Researcher: The target is a response regulator receiver protein from Methanoregula: MIHLLYVDNNPDTCTIVAALCERIGSFTVKILNSGESALEWLQTSSADAIVSEYDMQGCMNGIMLLRELRSRGTSTPFILFTANDSRTVRKKAYRYGVFSVISKASLGKKPLHRLIRTIYWAVLYTGS

The starting antibody Fv, numbered sequentially along each chain, is: VH: EVQLVESGGGLVQPGGSLRLSCAASGYTFTIKNIHWVRQAPGKGLEWIGGIDSTDDVKIFSPKFKGRFTISADTSKNTAYLQMNSLRAEDTAVYYCARLRRYSGFDYWGQGTLVTVSS VL: DIQMTQSPSSLSASVGDRVTITCRASSSIYIGGFHWYQQKPGKAPKLLIYSASNLASGVPSRFSGSRSGTDFTLTISSLQPEDFATYYCQQLGDWLTFGQGTKVEIK

Backbone model:
Amino acid sequence: MIHLLYVDNNPDTCTIVAALCERIGSFTVKILNSGESALEWLQTSSADAIVSEYDMQGCMNGIMLLRELRSRGTSTPFILFTANDSRTVRKKAYRYGVFSVISKASLGKKPLHRLIRTIYWAVLYTGS
Amino acid sequence: EVQLVESGGGLVQPGGSLRLSCAASGYTFTIKNIHWVRQAPGKGLEWIGGIDSTDDVKIFSPKFKGRFTISADTSKNTAYLQMNSLRAEDTAVYYCARLRRYSGFDYWGQGTLVTVSS
Amino acid sequence: DIQMTQSPSSLSASVGDRVTITCRASSSIYIGGFHWYQQKPGKAPKLLIYSASNLASGVPSRFSGSRSGTDFTLTISSLQPEDFATYYCQQLGDWLTFGQGTKVEIK
């Protein structure tokens, strides 16, 4: 059973990811809508993997969330799932220890299957 | 000590099918996160796909999706590679290997040769 | 998709030489998914270095790995007779891929 934290301010994407995780049945998923709420939740809870959007329109984007988690000593695998996957975003994310950057492009089956595959890779390569 | 042993290789005609087995043994070893890698004669290594039997997760290189399937039988501590619609270019030594976190492929079988010829 | 370009494809060296092999990724990759393997003729590959720079169990200290940007380097500080082999890099991007290999031959 993989305990996933999904951080995204887009309610449609959150609904799609939550429904997919329930259909697969090997996930529990916590949905949060900001980097700030993710940091607060992680003070008293844990996840096997973290997936975050980059552009969340608050004060904290997904890379700032990643940096903060790493500065707190958290080694939990972190995946960016974002339409904003420019060369600059990718370089910066990998510098701060992201596991992978996945393009949302559209929310078709291909990006979602890639996300699920990548979560399994991440837990496999970094989990206990 | 952990050992992986491939079997089921041999000569097969184009368009044929073959099932390879990867039997795992060891004091406390359980078949888990087993991948198939092949090597054509004189060529490099090519990853085919893998299975994590704990969560029934299968991961395939896009090159092989649709023709090859991977399964595992935990009661027999064995992983399988089912190959269908075989072509001459599928002639290779087929290895099974365990993928271990932070360490890559730390155990490999000896390989089994598959020859596809008309 | 991420491609790995390994160079050189082959080299000839003498016992005692310093040997350097490079693997270049086409874009940024997870360093913890980058590994080096050694393969001798007729044998299965053997894990040499994991997560770019960590020696696998039983690997001599003359082997080392490093990274600069998207360039990963395997170094053998003083080549020994048992080191004549083919070396492969491996990365974990969207898919697991190997470099094309570097054959190290006796001069």

Modeller: Every structure and effect described here is computed by a predictive model, not measured.

Researcher: What happens with heavy R101Q, light S28G and light D94N?

Modeller: This mutant ranks far lower than the starting design, our template. There, heavy R101 hydrogen-bonds to the backbone of target G127, light S28 touches target Y94, and light D94 forms a salt bridge with target R114. The mutant cannot be placed reliably, so its contacts are unknown.

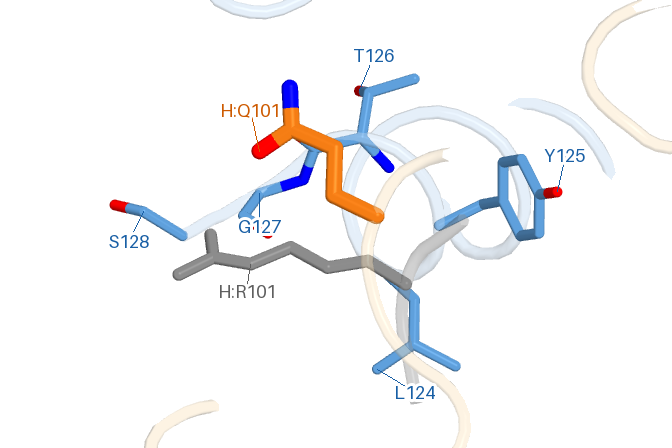
Heavy R101Q beside target L124 to S128, with the old side chain gray, the new one orange and the target blue. Only one of the repeated predictions is pictured each time, with dashes for its possible hydrogen bonds; the description keeps to bonds found in a majority of the models.

Researcher: And heavy I59W and Y102S with light G33Y?

Modeller: It is far less likely to bind, by the model. Heavy I59 lies against target R117 and W121, heavy Y102 against target Y125 and T126, and light G33 grazes target Y125. Two added rings may crowd this patch while serine gives up contact, but no dependable structure confirms that.

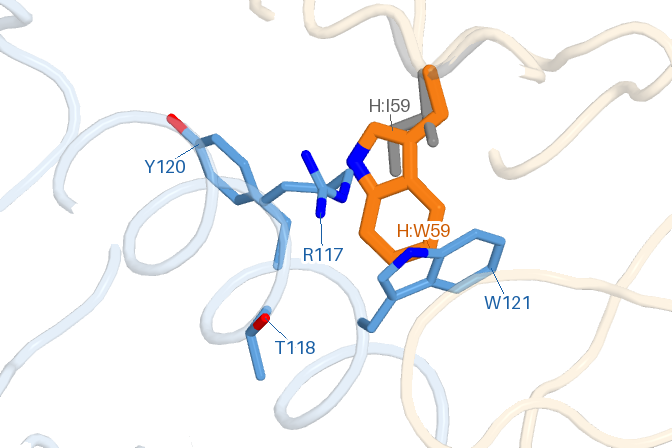
Heavy I59W laid onto the template's pose, near target R117, Y120 and W121.

Researcher: What about heavy D52G with light D94S and L96W?

Modeller: It underperforms in silico. Heavy 52 only brushes target L124 either way. In CDR-L3, S94 trades the salt bridge for a backbone hydrogen bond to target Y125, position 96 switches from target W121 to Y125, and light W95 loses target R117. That rearrangement may be the cost.

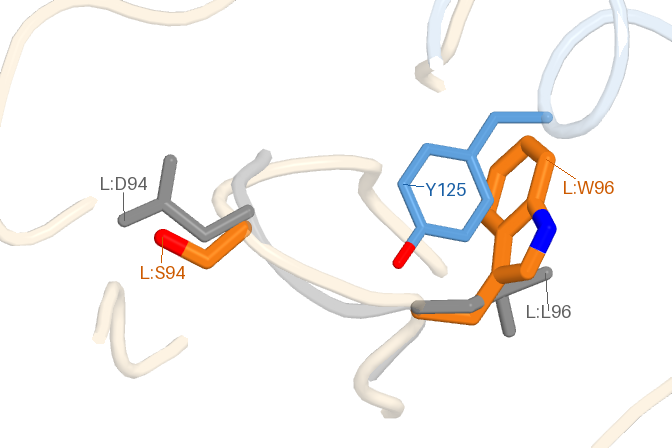
Light D94S and L96W beside target Y125, with the old binder laid onto the new pose.

Researcher: How does light Y30D fare alone?

Modeller: It ranks far lower. This CDR-L1 tyrosine rests on target F99 and T126. The mutant has no trustworthy placement, but a short, charged aspartate is probably a poor partner for a phenylalanine ring.

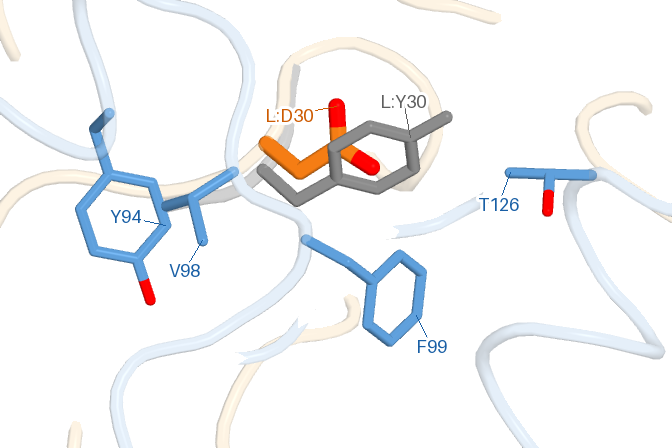
Light Y30D laid onto the template's pose, near target Y94, F99 and T126.

Researcher: What of heavy D52N and V57I with light S28Y?

Modeller: This mutant ranks higher and becomes the template. In CDR-H2, neutral N52 settles against target L124, which aspartate only grazed, and I57 keeps target Y120. The larger light Y28 reaches target K91 as well as Y94. These gains may outweigh light D94 slipping off target R114, though no replacement can be credited alone.

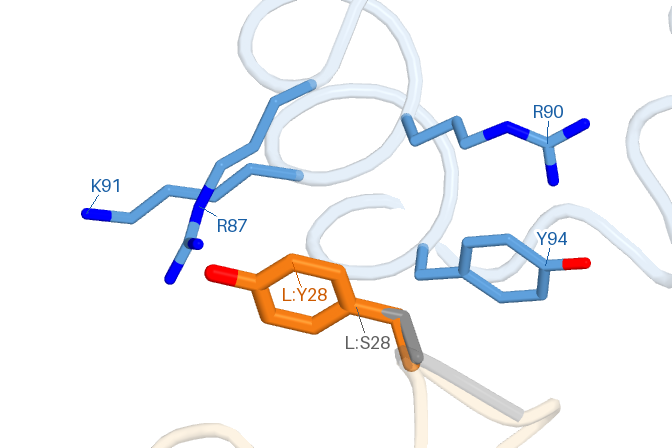
Light S28Y among target R87, R90, K91 and Y94.

Researcher: And light L92Y?

Modeller: Binding is less likely, by the model. The CDR-L3 leucine touches target F99 and makes a backbone hydrogen bond to target W121. Tyrosine contacts both, plus target Y125, but lacks that bond. Its bulk may displace the backbone.

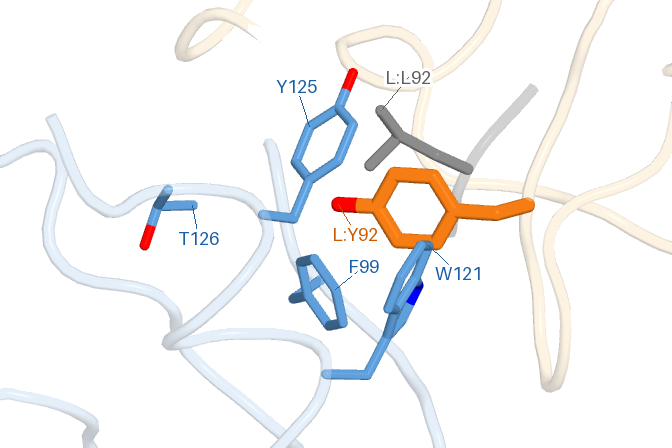
Light L92Y with target F99, W121, Y125 and T126.

Researcher: What does heavy N33G do?

Modeller: It ranks lower. The CDR-H1 asparagine hydrogen-bonds to the backbone of target L124 and leans on Y125. Glycine has no side chain and keeps neither contact, which probably explains the drop.

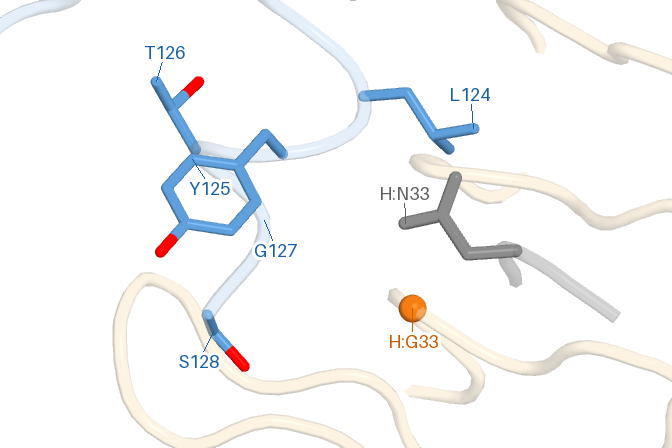
Heavy N33G beside target L124 to S128.

Researcher: How about heavy I57L with light Y28R and L96G?

Modeller: It underperforms badly in silico. Heavy L57 adds target I2, V123 and L124 to its Y120 contact. However, light R28 brings a positive charge close to target K91, and light G96 nearly loses target W121. Repulsion and a cavity are both plausible causes.

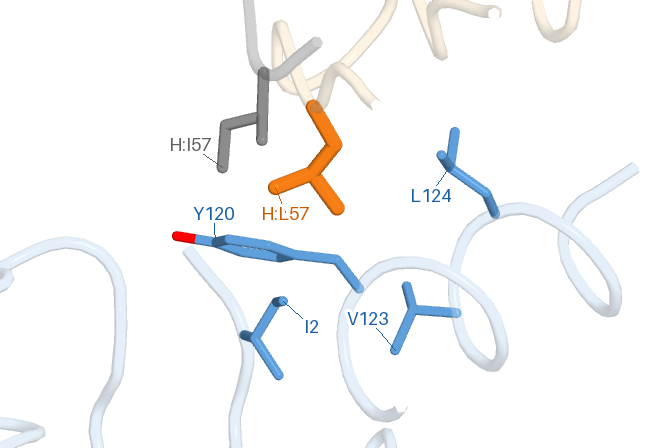
Heavy I57L near target I2, Y120, V123 and L124, with the old binder laid onto the new pose.

Researcher: And heavy N52L and R100T with light Y30M?

Modeller: That combination ranks far lower. The binder shifts: heavy 52 moves from target L124 to Y120 and W121, heavy 100 loses a faint touch on target G127, and light M30 keeps target F99 while adding P77. Heavy N33 and Y102 lose hydrogen bonds to the target backbone, which the new packing may not repay.

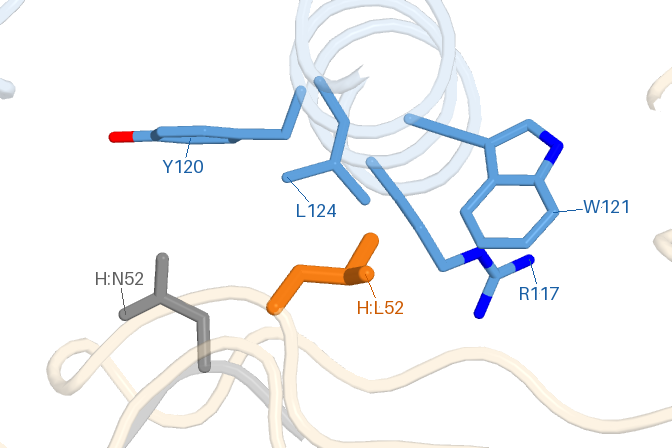
Heavy N52L near target Y120, W121 and L124, with the old binder laid onto the new pose.

Researcher: What about heavy K58F with light L92F and D94W?

Modeller: By the model, it is less likely to bind. Heavy 58 makes no lasting contact either way, and light W94 turns a faint touch on target R117 into packing. Light F92 meets target F99 and Y125 but, like tyrosine, loses the backbone bond to target W121. Light G93 picks one up, so the contacts leave the drop unexplained.

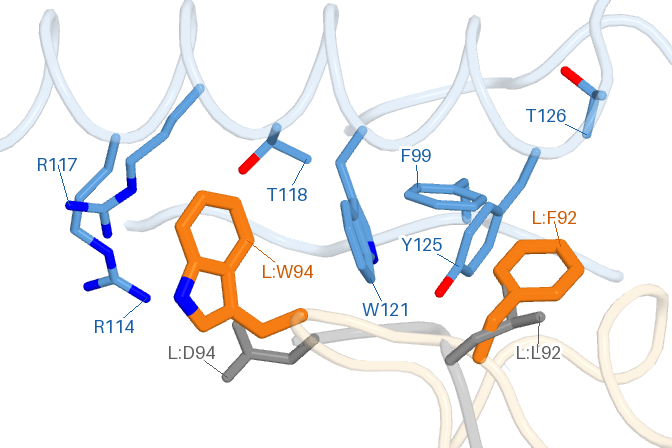
Light L92F and D94W with target F99, R117, W121 and Y125.

Researcher: And light I29V, Y30I and L92I?

Modeller: The mutant ranks far below the template. Light 29 still grazes target Y94, and light I30 keeps target F99 and adds Y94. Light I92 lies on target W121 and Y125, losing F99 and its backbone bond. The missing ring at 30 or the altered branching at 92 could be responsible.

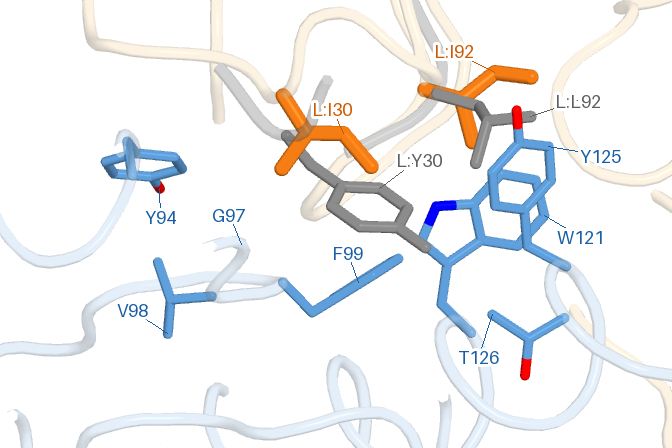
Light Y30I and L92I with target Y94, F99, W121 and Y125.

Researcher: How does light G32F fare?

Modeller: It outperforms the template in silico and takes its place. Glycine made no stable contact, whereas phenylalanine covers target G97. Light I31 also reaches target G97 and light Y30 gains target V98, although heavy N33 loses its bond to target L124. A target glycine leaves its backbone accessible, which probably suits a flat ring.

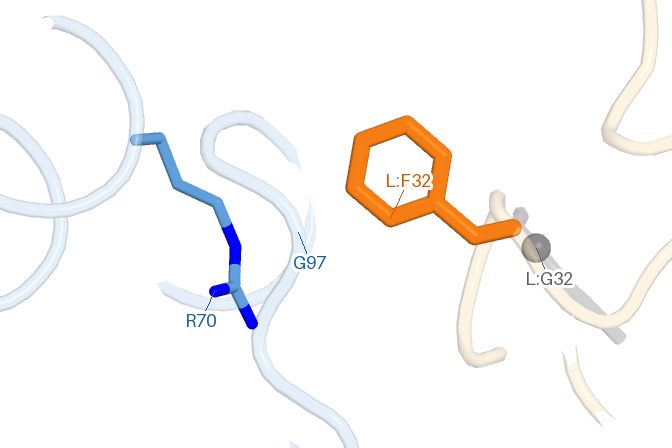
Light G32F near target R70 and G97.

Researcher: What does light L96Y do?

Modeller: Binding becomes far less likely, by the model. Leucine sits against target W121. Tyrosine reaches Y125 too, but the binder shifts, and heavy H35 loses both target W121 and its bond to the Y125 backbone. The ring seems too large here.

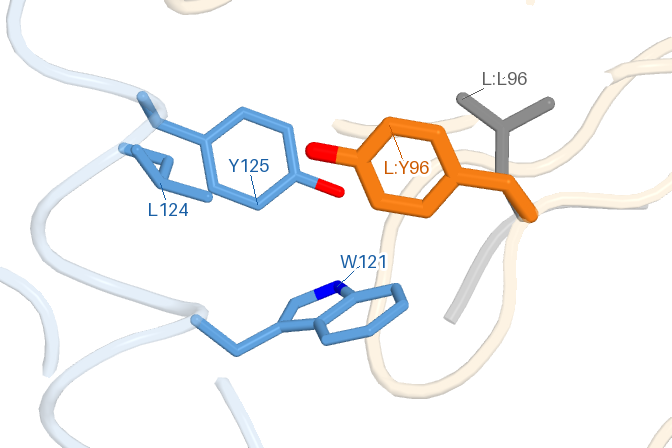
Light L96Y with target W121, L124 and Y125.

Researcher: And light I29V alone?

Modeller: It ranks about level, so the template stays. Either side chain only skims target Y94. Light I31 and F32 lose target G97 at no evident cost, so that contact may not fully explain the benefit of G32F.

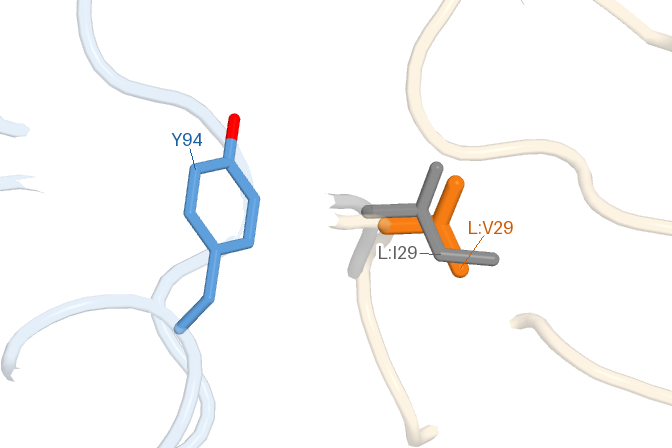
Light I29V beside target Y94.

Researcher: What of heavy N33E and N52F with light Y28G?

Modeller: In silico it underperforms by a wide margin. The binder moves, and heavy E33 loses asparagine's faint contacts. Heavy F52 touches target Y120 and L124 but cannot make the hydrogen bond N52 gave the L124 backbone. Light G28 abandons target R90 and K91 and hardly reaches Y94. Each loss may contribute.

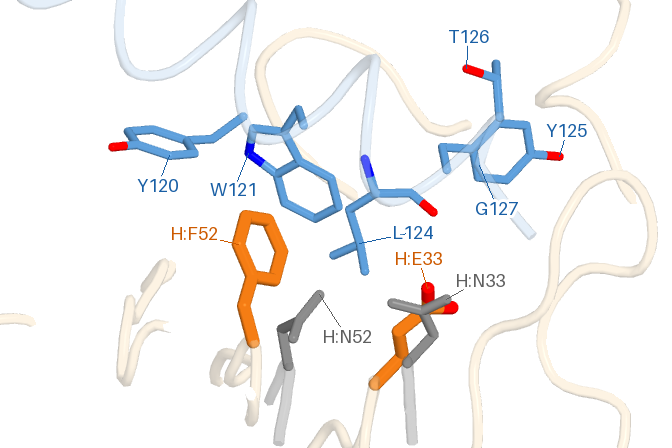
Heavy N52F and N33E with target Y120, W121 and L124 to G127.

Researcher: And heavy N33R, I51L and Y102H?

Modeller: This mutant ranks higher and becomes the template. The long heavy R33 lies against target Y125 and G127, which asparagine only brushed. In CDR-H3, H102 meets target S75, where tyrosine had no lasting contact in the preceding template. Heavy L51 still grazes target Y125, and heavy S53 gains hydrogen bonds to the target L124 backbone. A closer fit around the target's C-terminal end may explain the joint gain.

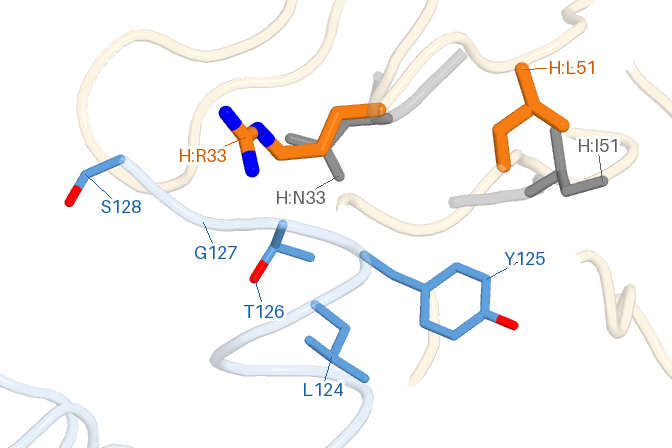
Heavy N33R and I51L beside target L124 to S128.

Researcher: Which design is best overall?

Modeller: That one, which ranks far above the start and has a confidently predicted interface. It carries heavy N33R, I51L, D52N, V57I and Y102H, with light S28Y and G32F: VH: EVQLVESGGGLVQPGGSLRLSCAASGYTFTIKRIHWVRQAPGKGLEWIGGLNSTDDIKIFSPKFKGRFTISADTSKNTAYLQMNSLRAEDTAVYYCARLRRHSGFDYWGQGTLVTVSS VL: DIQMTQSPSSLSASVGDRVTITCRASSYIYIFGFHWYQQKPGKAPKLLIYSASNLASGVPSRFSGSRSGTDFTLTISSLQPEDFATYYCQQLGDWLTFGQGTKVEIK

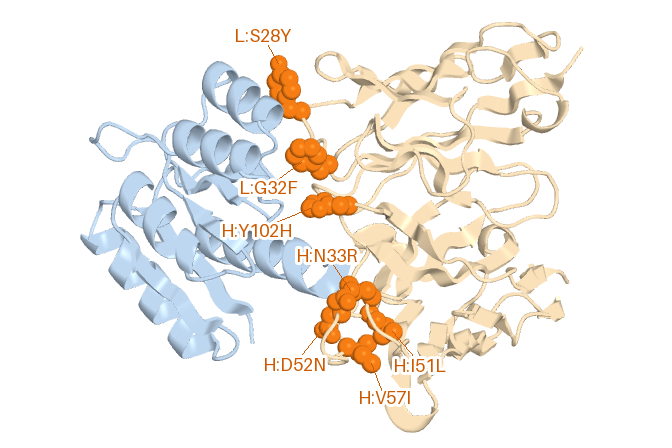
The final complex, with the target pale blue, the binder pale orange and the side chains that differ from the start as orange spheres.

Researcher: What does this target want from a binder?

Modeller: The predictions favor a snug seat for target W121, built from heavy H35 and W47 and light W95 and L96. Leucine is preferred at light 92 and 96, where tyrosine alone ranks lower despite touching more residues.

They favor rings in CDR-L1: Y30 on target F99, F32 by target G97 and, on evidence from combined replacements only, Y28 against target K91 and Y94.

Along target L124 to G127, they favor hydrogen bonds to the backbone, supplied by heavy H35, S53 and R101, with a side chain that reaches the target at heavy 33 and probably a neutral, polar one at heavy 52.

They argue against aspartate at light 30 and glycine at heavy 33 and, less certainly, against glycine at light 28 or 96 and positive charge beside target K91.